# Tuning a minibinder against an acyl carrier protein

The starting design is a 93-residue minibinder that lays two helices against an acyl carrier protein from an unclassified Aquabacter.

Target: MTTLSPGALRDWLVNYAATSLSMGKEDIPLDANFDTYGLDSVEVIVMAGVMEEAFEIEIDPSWFFDDPTINGVVAILGRRLAQEEEV

Starting design: HRIRRSFSAERAKFREKLVQVIREVFREALKDFSAEEQNALGRPLADFIIELFRKYRRLLIDEGEDEEDLLEEVKDEVRDEVEEAVEEYRAQQ

Co-folded model of the target and the binder:
């Protein structure tokens, strides 16, 4: 059973970034652009694909480049998931 | 019921290997490009990568394809797609 709350999405992204960068979860900024702390475009691309596969949701990669922060992506995903449930 | 748990673990392990292969190919293909060029290439390549995860998961799980053969195909597809994306990016500059 997959829970897609904004908090769960944030925790997943933080854990993924921390693991990818060998950093502590508390060191992953939520409002900094991915590339400022070492998560470059390659890692962002891979993260988007892994996230789509893991949650079985449809991801638009532009979401990760338009507002390239963890909070930005969580906000976009939250809006998209709410729209899909209402429709 | 042990079989269903084994399928889930197999998916996760394949996903990890797929990620490693993709990272290695991207790093090699893009090593001579600036950070700016790599960022500009990220968006079009992300659609390709998402479709790649869908395709190769299906081939592994549904078709029983050999994991190492699939990973070699991934290397070739990613390399070709990155090279094509770079050529289109440079043509527009």
């Amino acid at each position: 059973m997959t829970t897609l709350s904004p908090g769960a999405l944030r925790d997943w992204l933080v854990n993924y970034a921390a693991t990818s960068l060998s950093m502590g979860k508390e060191d992953i900024p939520l409002d900094a652009n991915f590339d400022t702390y070492g998560l470059d475009s390659v890692e962002v691309i891979v993260m988007a694909g892994v996230m789509e596969e893991a949650f079985e949701i449809e991801i638009d990669p532009s979401w990760f480049f338009d507002d390239p922060t963890i909070n930005g992506v969580v906000a976009i995903l939250g809006r998209r998931l709410a729209q899909e449930e209402e429709v | 019921h042990r079989i269903r748990r084994s399928f889930s673990a197999e998916r996760a392990k394949f996903r990890e290997k797929l990620v490693q292969v993709i990272r290695e190919v991207f790093r090699e293909a893009l090593k001579d490009f600036s950070a700016e060029e790599q960022n500009a290439l990220g968006r079009p390549l992300a659609d390709f990568i998402i479709e790649l995860f869908r395709k190769y998961r299906r081939l592994l799980i549904d078709e029983g394809e050999d994991e190492e053969d699939l990973l070699e195909e991934v290397k070739d597809e990613v390399r070709d797609e990155v090279e094509e994306a770079v050529e289109e990016y440079r043509a527009q500059q």

The binder's V19, F26, A46, I49, I50 and F53 cover a largely hydrophobic patch formed by the target's V42, I45, V46, G49, V50, I59 and P61. Around it, binder arginines pair with the target's E43, E52, E53 and E56.

All structures and outcomes here are computational predictions, not measurements. Each step mutates the parent sequence, meaning the best design so far, and is compared with it.

## Step 1: R15N + R27K + I49V

Problem: On binder helix 1, R15 touches target V50 and pairs with E53, while R27 pairs with E43. On helix 2, I49 meets target I45. What happens when all three shorten?

Solution: The combination is predicted to be harmless, and the parent sequence stays. N15 only grazes target E53, but K27 finds D40 and V42, and V49 still reaches I45. Neither original salt bridge appears essential.

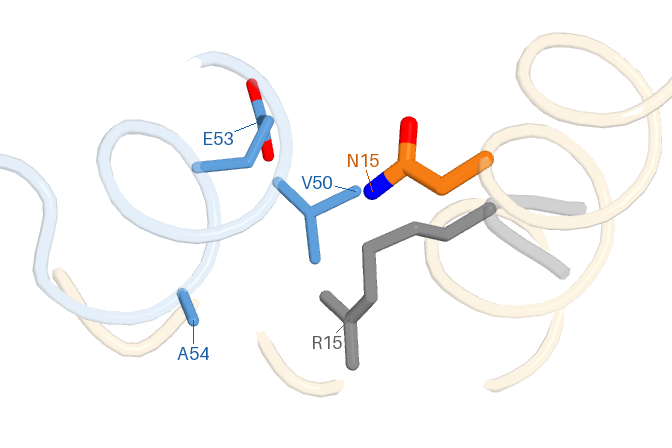
R15N beside target V50 and E53, with the old side chain gray, the new one orange and target residues blue. Here and below, any dashes link polar atoms that lie close in one sampled model; the description keeps to bonds found in a majority of the models.

## Step 2: R23H + R27A + I49E

Problem: Binder R23 and R27 both form salt bridges with target E43, and I49 rests on target I45. How does this trio of mutations fare?

Solution: It is expected to reduce affinity sharply and is dropped. No reliable pose emerges, so the explanation is tentative: two favorable charges disappear while a carboxylate replaces a hydrophobic contact.

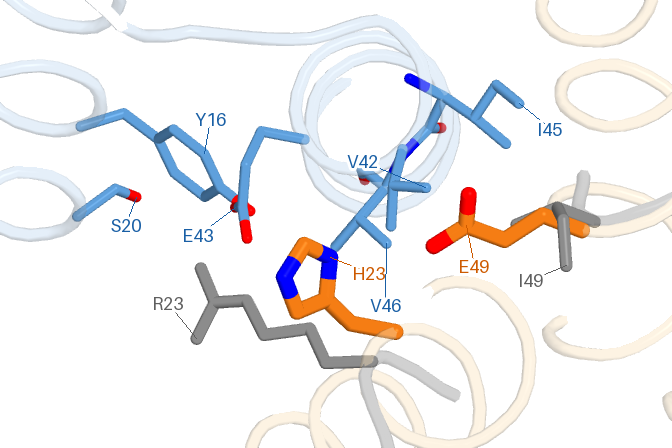
R23H and I49E near target V42, E43, I45 and V46, with the variant laid onto the earlier pose.

## Step 3: R27K + F53Y

Problem: Binder R27 pairs with target E43, and F53, on helix 2, lies against target G49 and V50. What do two conservative mutations do?

Solution: They are predicted to be harmful and are not kept; the variant's placement is uncertain. Since R27K was tolerated in step 1, suspicion falls on the tyrosine, whose hydroxyl may suit this nonpolar surface poorly.

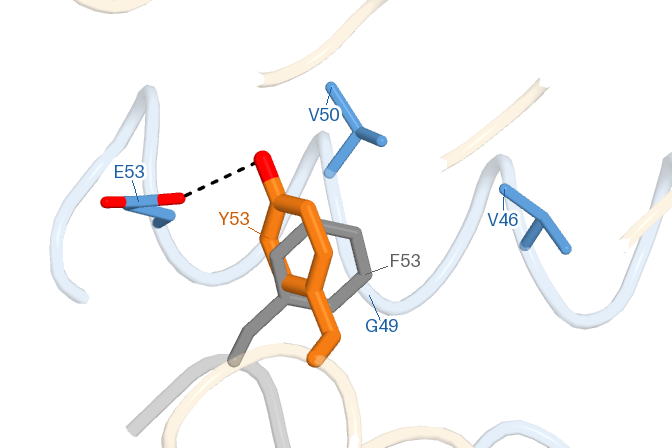
F53Y near target V46, G49, V50 and E53.

## Step 4: G42I + D47W

Problem: On binder helix 2, G42 skims target S41, I45 and F65, while D47 touches P61. What follows from enlarging both?

Solution: The pair is expected to enhance affinity and enters the parent sequence. I42 packs against target S41, V42 and I45, and W47 covers D60 and P61. Filling space and removing a negative charge near an acidic target could both contribute.

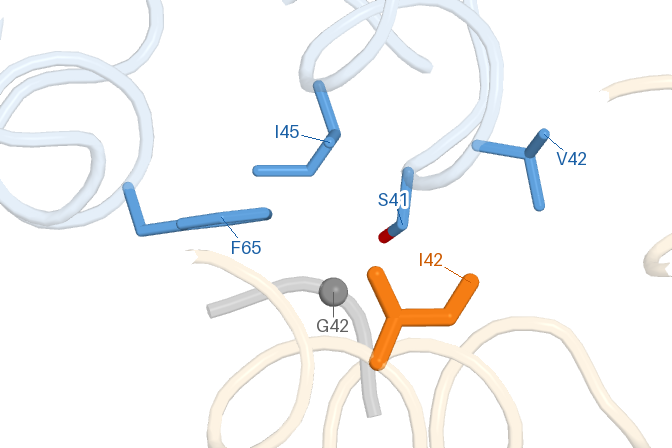
G42I with target S41, V42, I45 and F65.

## Step 5: L30A + F53L

Problem: Binder L30 has no lasting target contact, whereas F53 sits on target G49 and V50. What is the effect of trimming them?

Solution: The prediction is that this is harmful, so the parent sequence stands. L53 makes no consistent contact, and binder R54 stops packing on target E52, despite small gains elsewhere. Leucine may lack the ring's reach, though L30A could also loosen the binder's own fold.

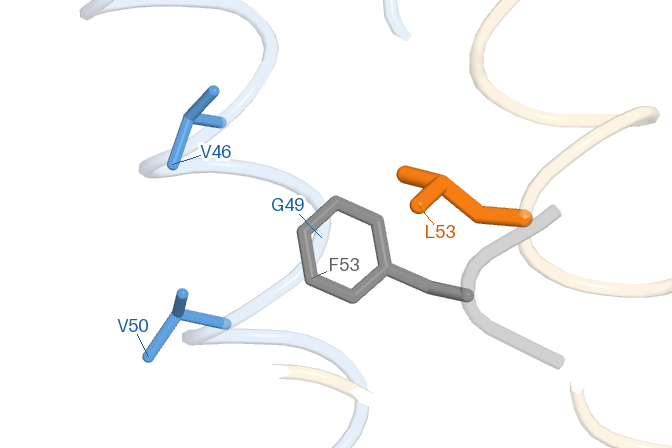
F53L near target V46, G49 and V50.

## Step 6: R23D + F26L + F53L

Problem: Binder R23 pairs with target E43, F26 touches V42, and F53 covers G49 and V50. How do a charge reversal and two leucines compare?

Solution: They are expected to reduce affinity and are discarded. D23 puts a negative charge beside target E43, probably turning attraction into repulsion. L26 retains target V42, but L53 reaches only G49.

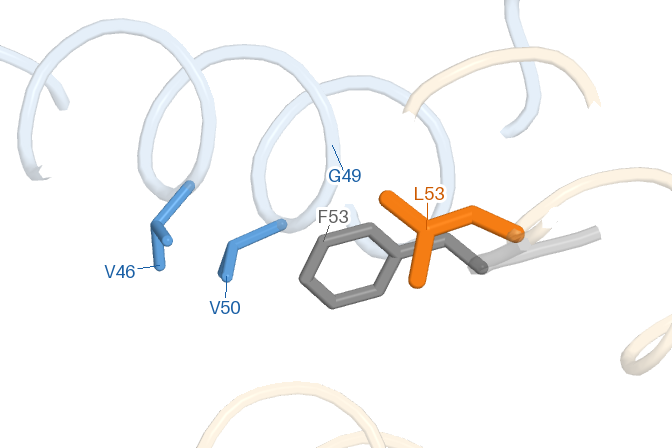
F53L with target V46, G49 and V50.

## Step 7: F26Y + A46G + F53L

Problem: Binder F26 meets target V42, A46 nestles against I45 and P61, and F53 touches G49 and V50. What does this set change?

Solution: It is predicted to be harmful and is left behind. Y26 keeps target V42, but G46 hardly reaches its partners and L53 retains only G49. Thinner packing is a plausible cause, and glycine may also destabilize the helix.

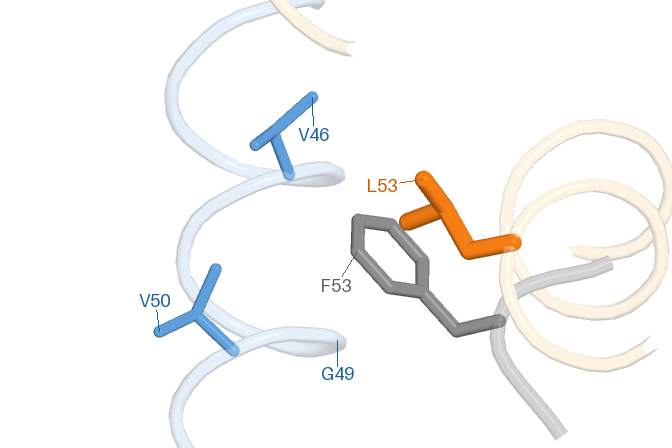
F53L alongside target V46, G49 and V50.

## Step 8: L18F + E24Q + E65M

Problem: Binder L18 and E24, on helix 1, and E65, in a loop, make no steady target contacts. Does mutating them matter?

Solution: Together they are expected to enhance affinity, and all are carried forward. The pose shifts: F18 reaches target V46, while binder R15 trades V50 and E53 for Y16 and V46. Q24 and M65 stay off the interface. The added packing may help, as may shedding two negative charges.

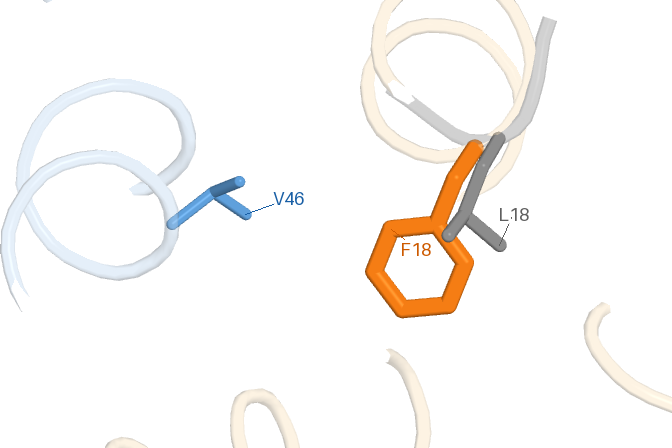
L18F beside target V46, with the old binder laid onto the new pose.

## Step 9: N39L + A46F + W47F

Problem: On binder helix 2, N39 hydrogen-bonds to target S41, A46 touches I45 and P61, and W47 touches P61. What results from these hydrophobic substitutions?

Solution: They are predicted to be very harmful and are rejected. L39 meets target F65, F47 keeps P61, and F46 adds A48 and I59. However, the binder moves, pulling its R15 and F18 off target V46. The ring at position 46 may be too bulky for the earlier fit.

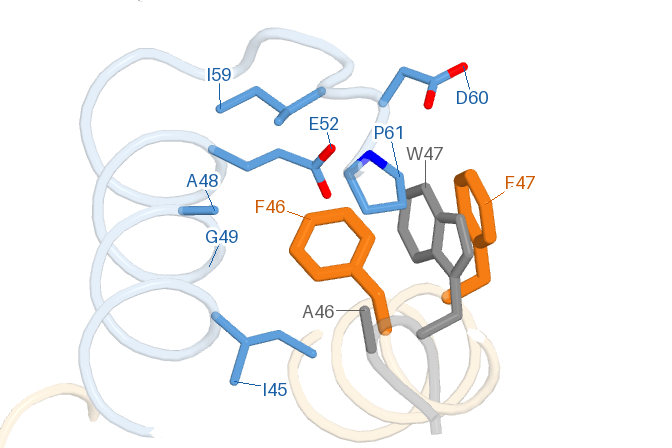
A46F and W47F near target I45, A48, I59 and P61.

## Step 10: R43M + I49F + F53V

Problem: Along binder helix 2, R43 touches target F65, I49 touches I45, and F53 touches V50. What does redistributing their bulk do?

Solution: Affinity is expected to fall steeply, leaving the parent sequence unchanged. M43 spreads over target P61, S62 and F65, and F49 over I45, V46 and G49, but V53 makes only glancing contact. The pose shifts and binder R15 and F18 again lose target V46, suggesting that local gains come at helix 1's expense.

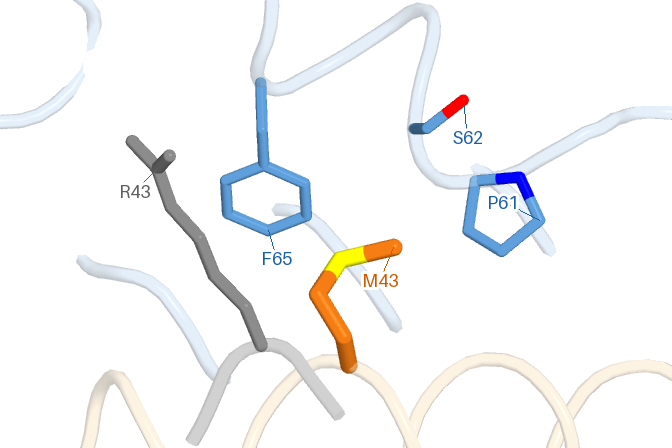
R43M with target P61, S62 and F65.

## Step 11: N39Q + R54K

Problem: Binder N39 hydrogen-bonds to target S41. R54, on helix 2, pairs with target E52 and E53 and hydrogen-bonds to the G49 backbone. How do close chemical relatives perform?

Solution: These mutations are predicted to be harmless but are not adopted. Q39 preserves the hydrogen bond, and K54 pairs with target E52 while touching E53. Retaining the charge seems sufficient here, even without the backbone bond.

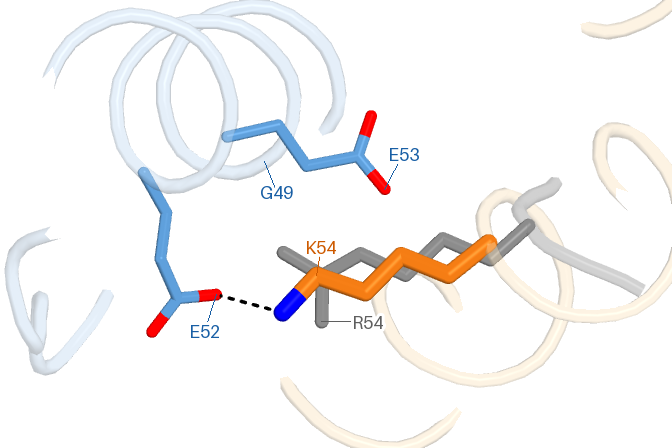
R54K near target G49, E52 and E53.

## Step 12: V19R + A46S

Problem: Binder V19 contacts target V42, E43 and V46, while A46 contacts I45 and P61. What happens when both become polar?

Solution: A large reduction in affinity is expected, and neither is kept. R19 adds a salt bridge to target E43 and S46 keeps its neighbors, but the binder loses R15's packing on Y16 and R54's bridge to E53. These contacts hardly explain the size of the drop; serine's hydroxyl may be costly in a nonpolar spot.

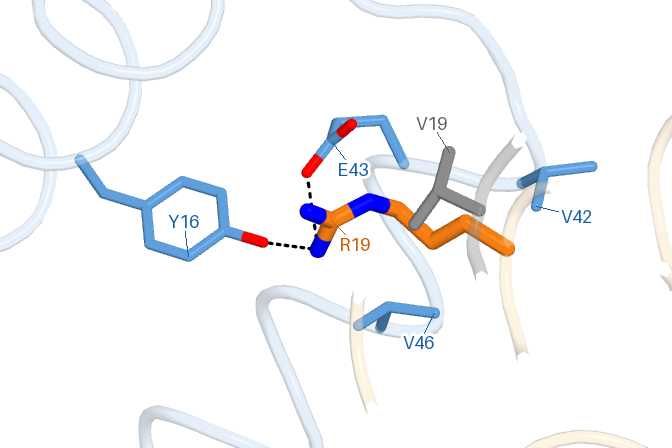
V19R with target Y16, V42, E43 and V46.

## Step 13: I50V + R54L

Problem: Binder I50 packs against target I45, G49 and P61, and R54 engages G49, E52 and E53. What do smaller aliphatic side chains do here?

Solution: This pair is predicted to be harmful and goes no further. V50 in the binder keeps the same partners, whereas L54 merely brushes target G49 and E53. Losing the positive charge beside two glutamates is the likelier cause.

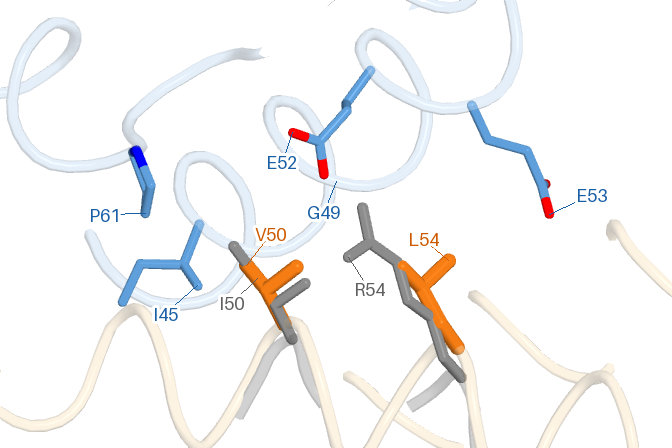
I50V and R54L near target I45, G49, E52, E53 and P61.

## Step 14: R15K + V19K + E36A

Problem: Binder R15 hydrogen-bonds to target Y16 and touches V46, V19 contacts V42, E43 and V46, and E36 has no stable target partner. What is the combined effect?

Solution: The mutations are expected to enhance affinity greatly and form the new parent sequence. K15 preserves arginine's contacts, K19 keeps valine's while pairing with target E43, and A36 remains unengaged. Greater charge complementarity may help. Yet R19 made the same bridge in step 12, so lysine's slimmer tip or the accompanying mutations presumably matter too.

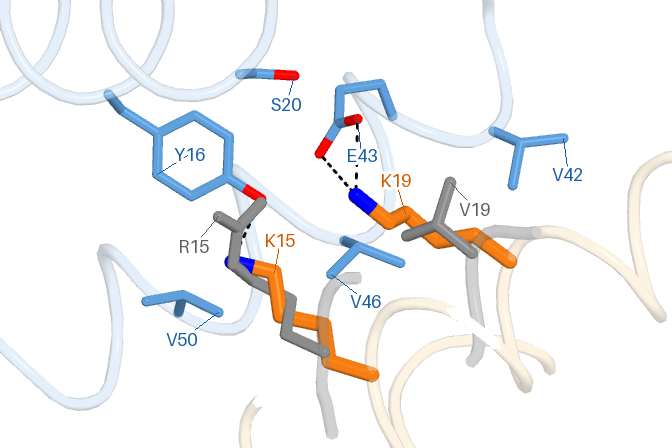
R15K and V19K with target Y16, V42, E43 and V46.

## Step 15: K15R + R54K

Problem: Binder K15 hydrogen-bonds to target Y16 and touches V46, while R54 engages G49, E52 and E53. Does exchanging lysine and arginine matter?

Solution: The exchange is predicted to be harmful, so it is not retained. R15 holds target V46 but loses Y16, and K54 keeps only the E52 bridge. R54K was tolerated in step 11, hinting that position 15 favors lysine once K19 is present.

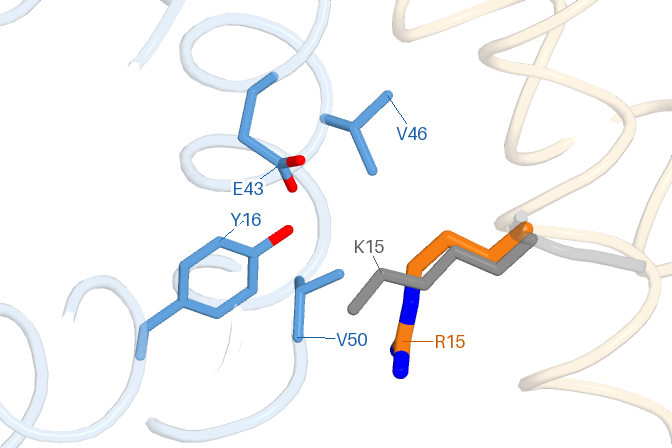
K15R near target Y16, E43, V46 and V50.

## Step 16: F26L + N39Q + I50V

Problem: Binder F26 touches target V42, N39 grazes F65, and I50 rests on I45, G49 and P61. What do these modest changes in size add up to?

Solution: They are expected to reduce affinity substantially and are set aside. L26 keeps target V42 and Q39 meets F65, but binder V50 trades I45 and G49 for A48. The pose shifts, and K15 leaves target Y16 and V46. The two larger hydrophobic residues may help hold the binder in register.

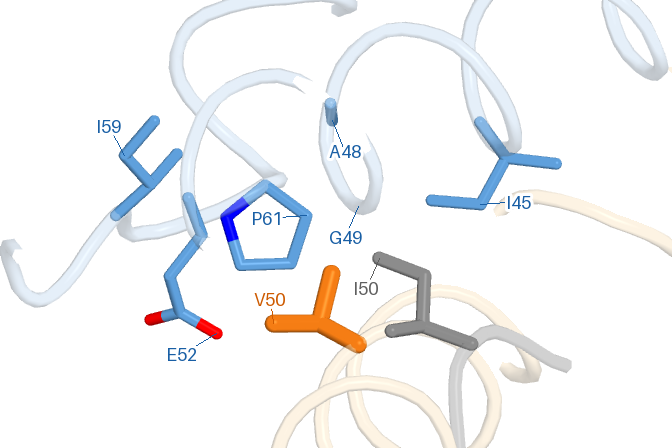
I50V near target I45, A48, G49 and P61.

## Step 17: K15Y + N39A + R54H

Problem: Binder K15 engages target Y16 and V46, N39 lightly touches F65, and R54 binds G49, E52 and E53. How does this combination compare?

Solution: It is predicted to be harmful, and the parent sequence is kept. Y15 turns to target V50 and E53, A39 loses contact, and H54 touches G49 and hydrogen-bonds to E52. A largely neutral histidine probably cannot replace the salt bridges, and K15's charge is gone too.

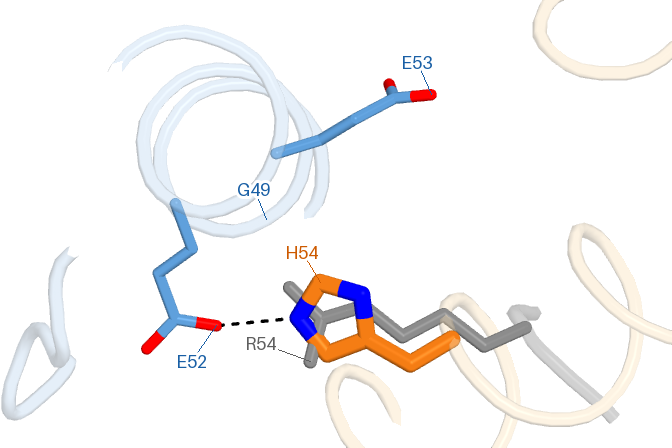
R54H with target G49, E52 and E53.

## What this target wants from a binder

The best design comes from step 14 and carries R15K + L18F + V19K + E24Q + E36A + G42I + D47W + E65M. It has a confidently modelled interface and is expected to bind far more tightly than the start.

Final design: HRIRRSFSAERAKFKEKFKQVIRQVFREALKDFSAAEQNALIRPLAWFIIELFRKYRRLLIDEGMDEEDLLEEVKDEVRDEVEEAVEEYRAQQ

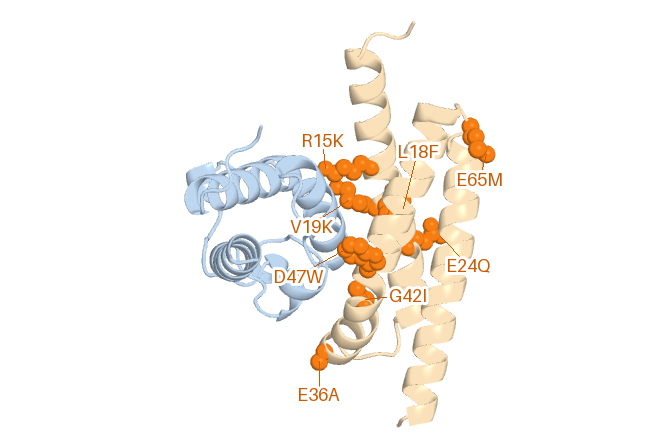
The final complex, with the target pale blue, the binder pale orange and side chains that differ from the start as orange spheres.

Because mutations came in groups, individual preferences remain inferences. The predictions favor a hydrophobic center: binder F18 on target V46, I22 and F26 on V42, I42 on S41 and F65, and W47 on P61. Around target I45, they favor a small alanine at binder position 46, isoleucine or valine at 49, and isoleucine at 50. Phenylalanine is also preferred at binder position 53: every variant replacing it fares worse, although it has no steady contact in the final model.

At the rim, the predictions favor positive side chains. Binder K19 pairs with target E43, R23 with D40 and E43, R43 with D66, R54 with E52 and E53, and R57 with E53. Binder K15 adds a hydrogen bond to target Y16.

They disfavor acidic residues at binder positions 23 and 49, losing the charge at 54, replacing A46, and bulk that gains local contacts while drawing helix 1 away from target Y16 and V46.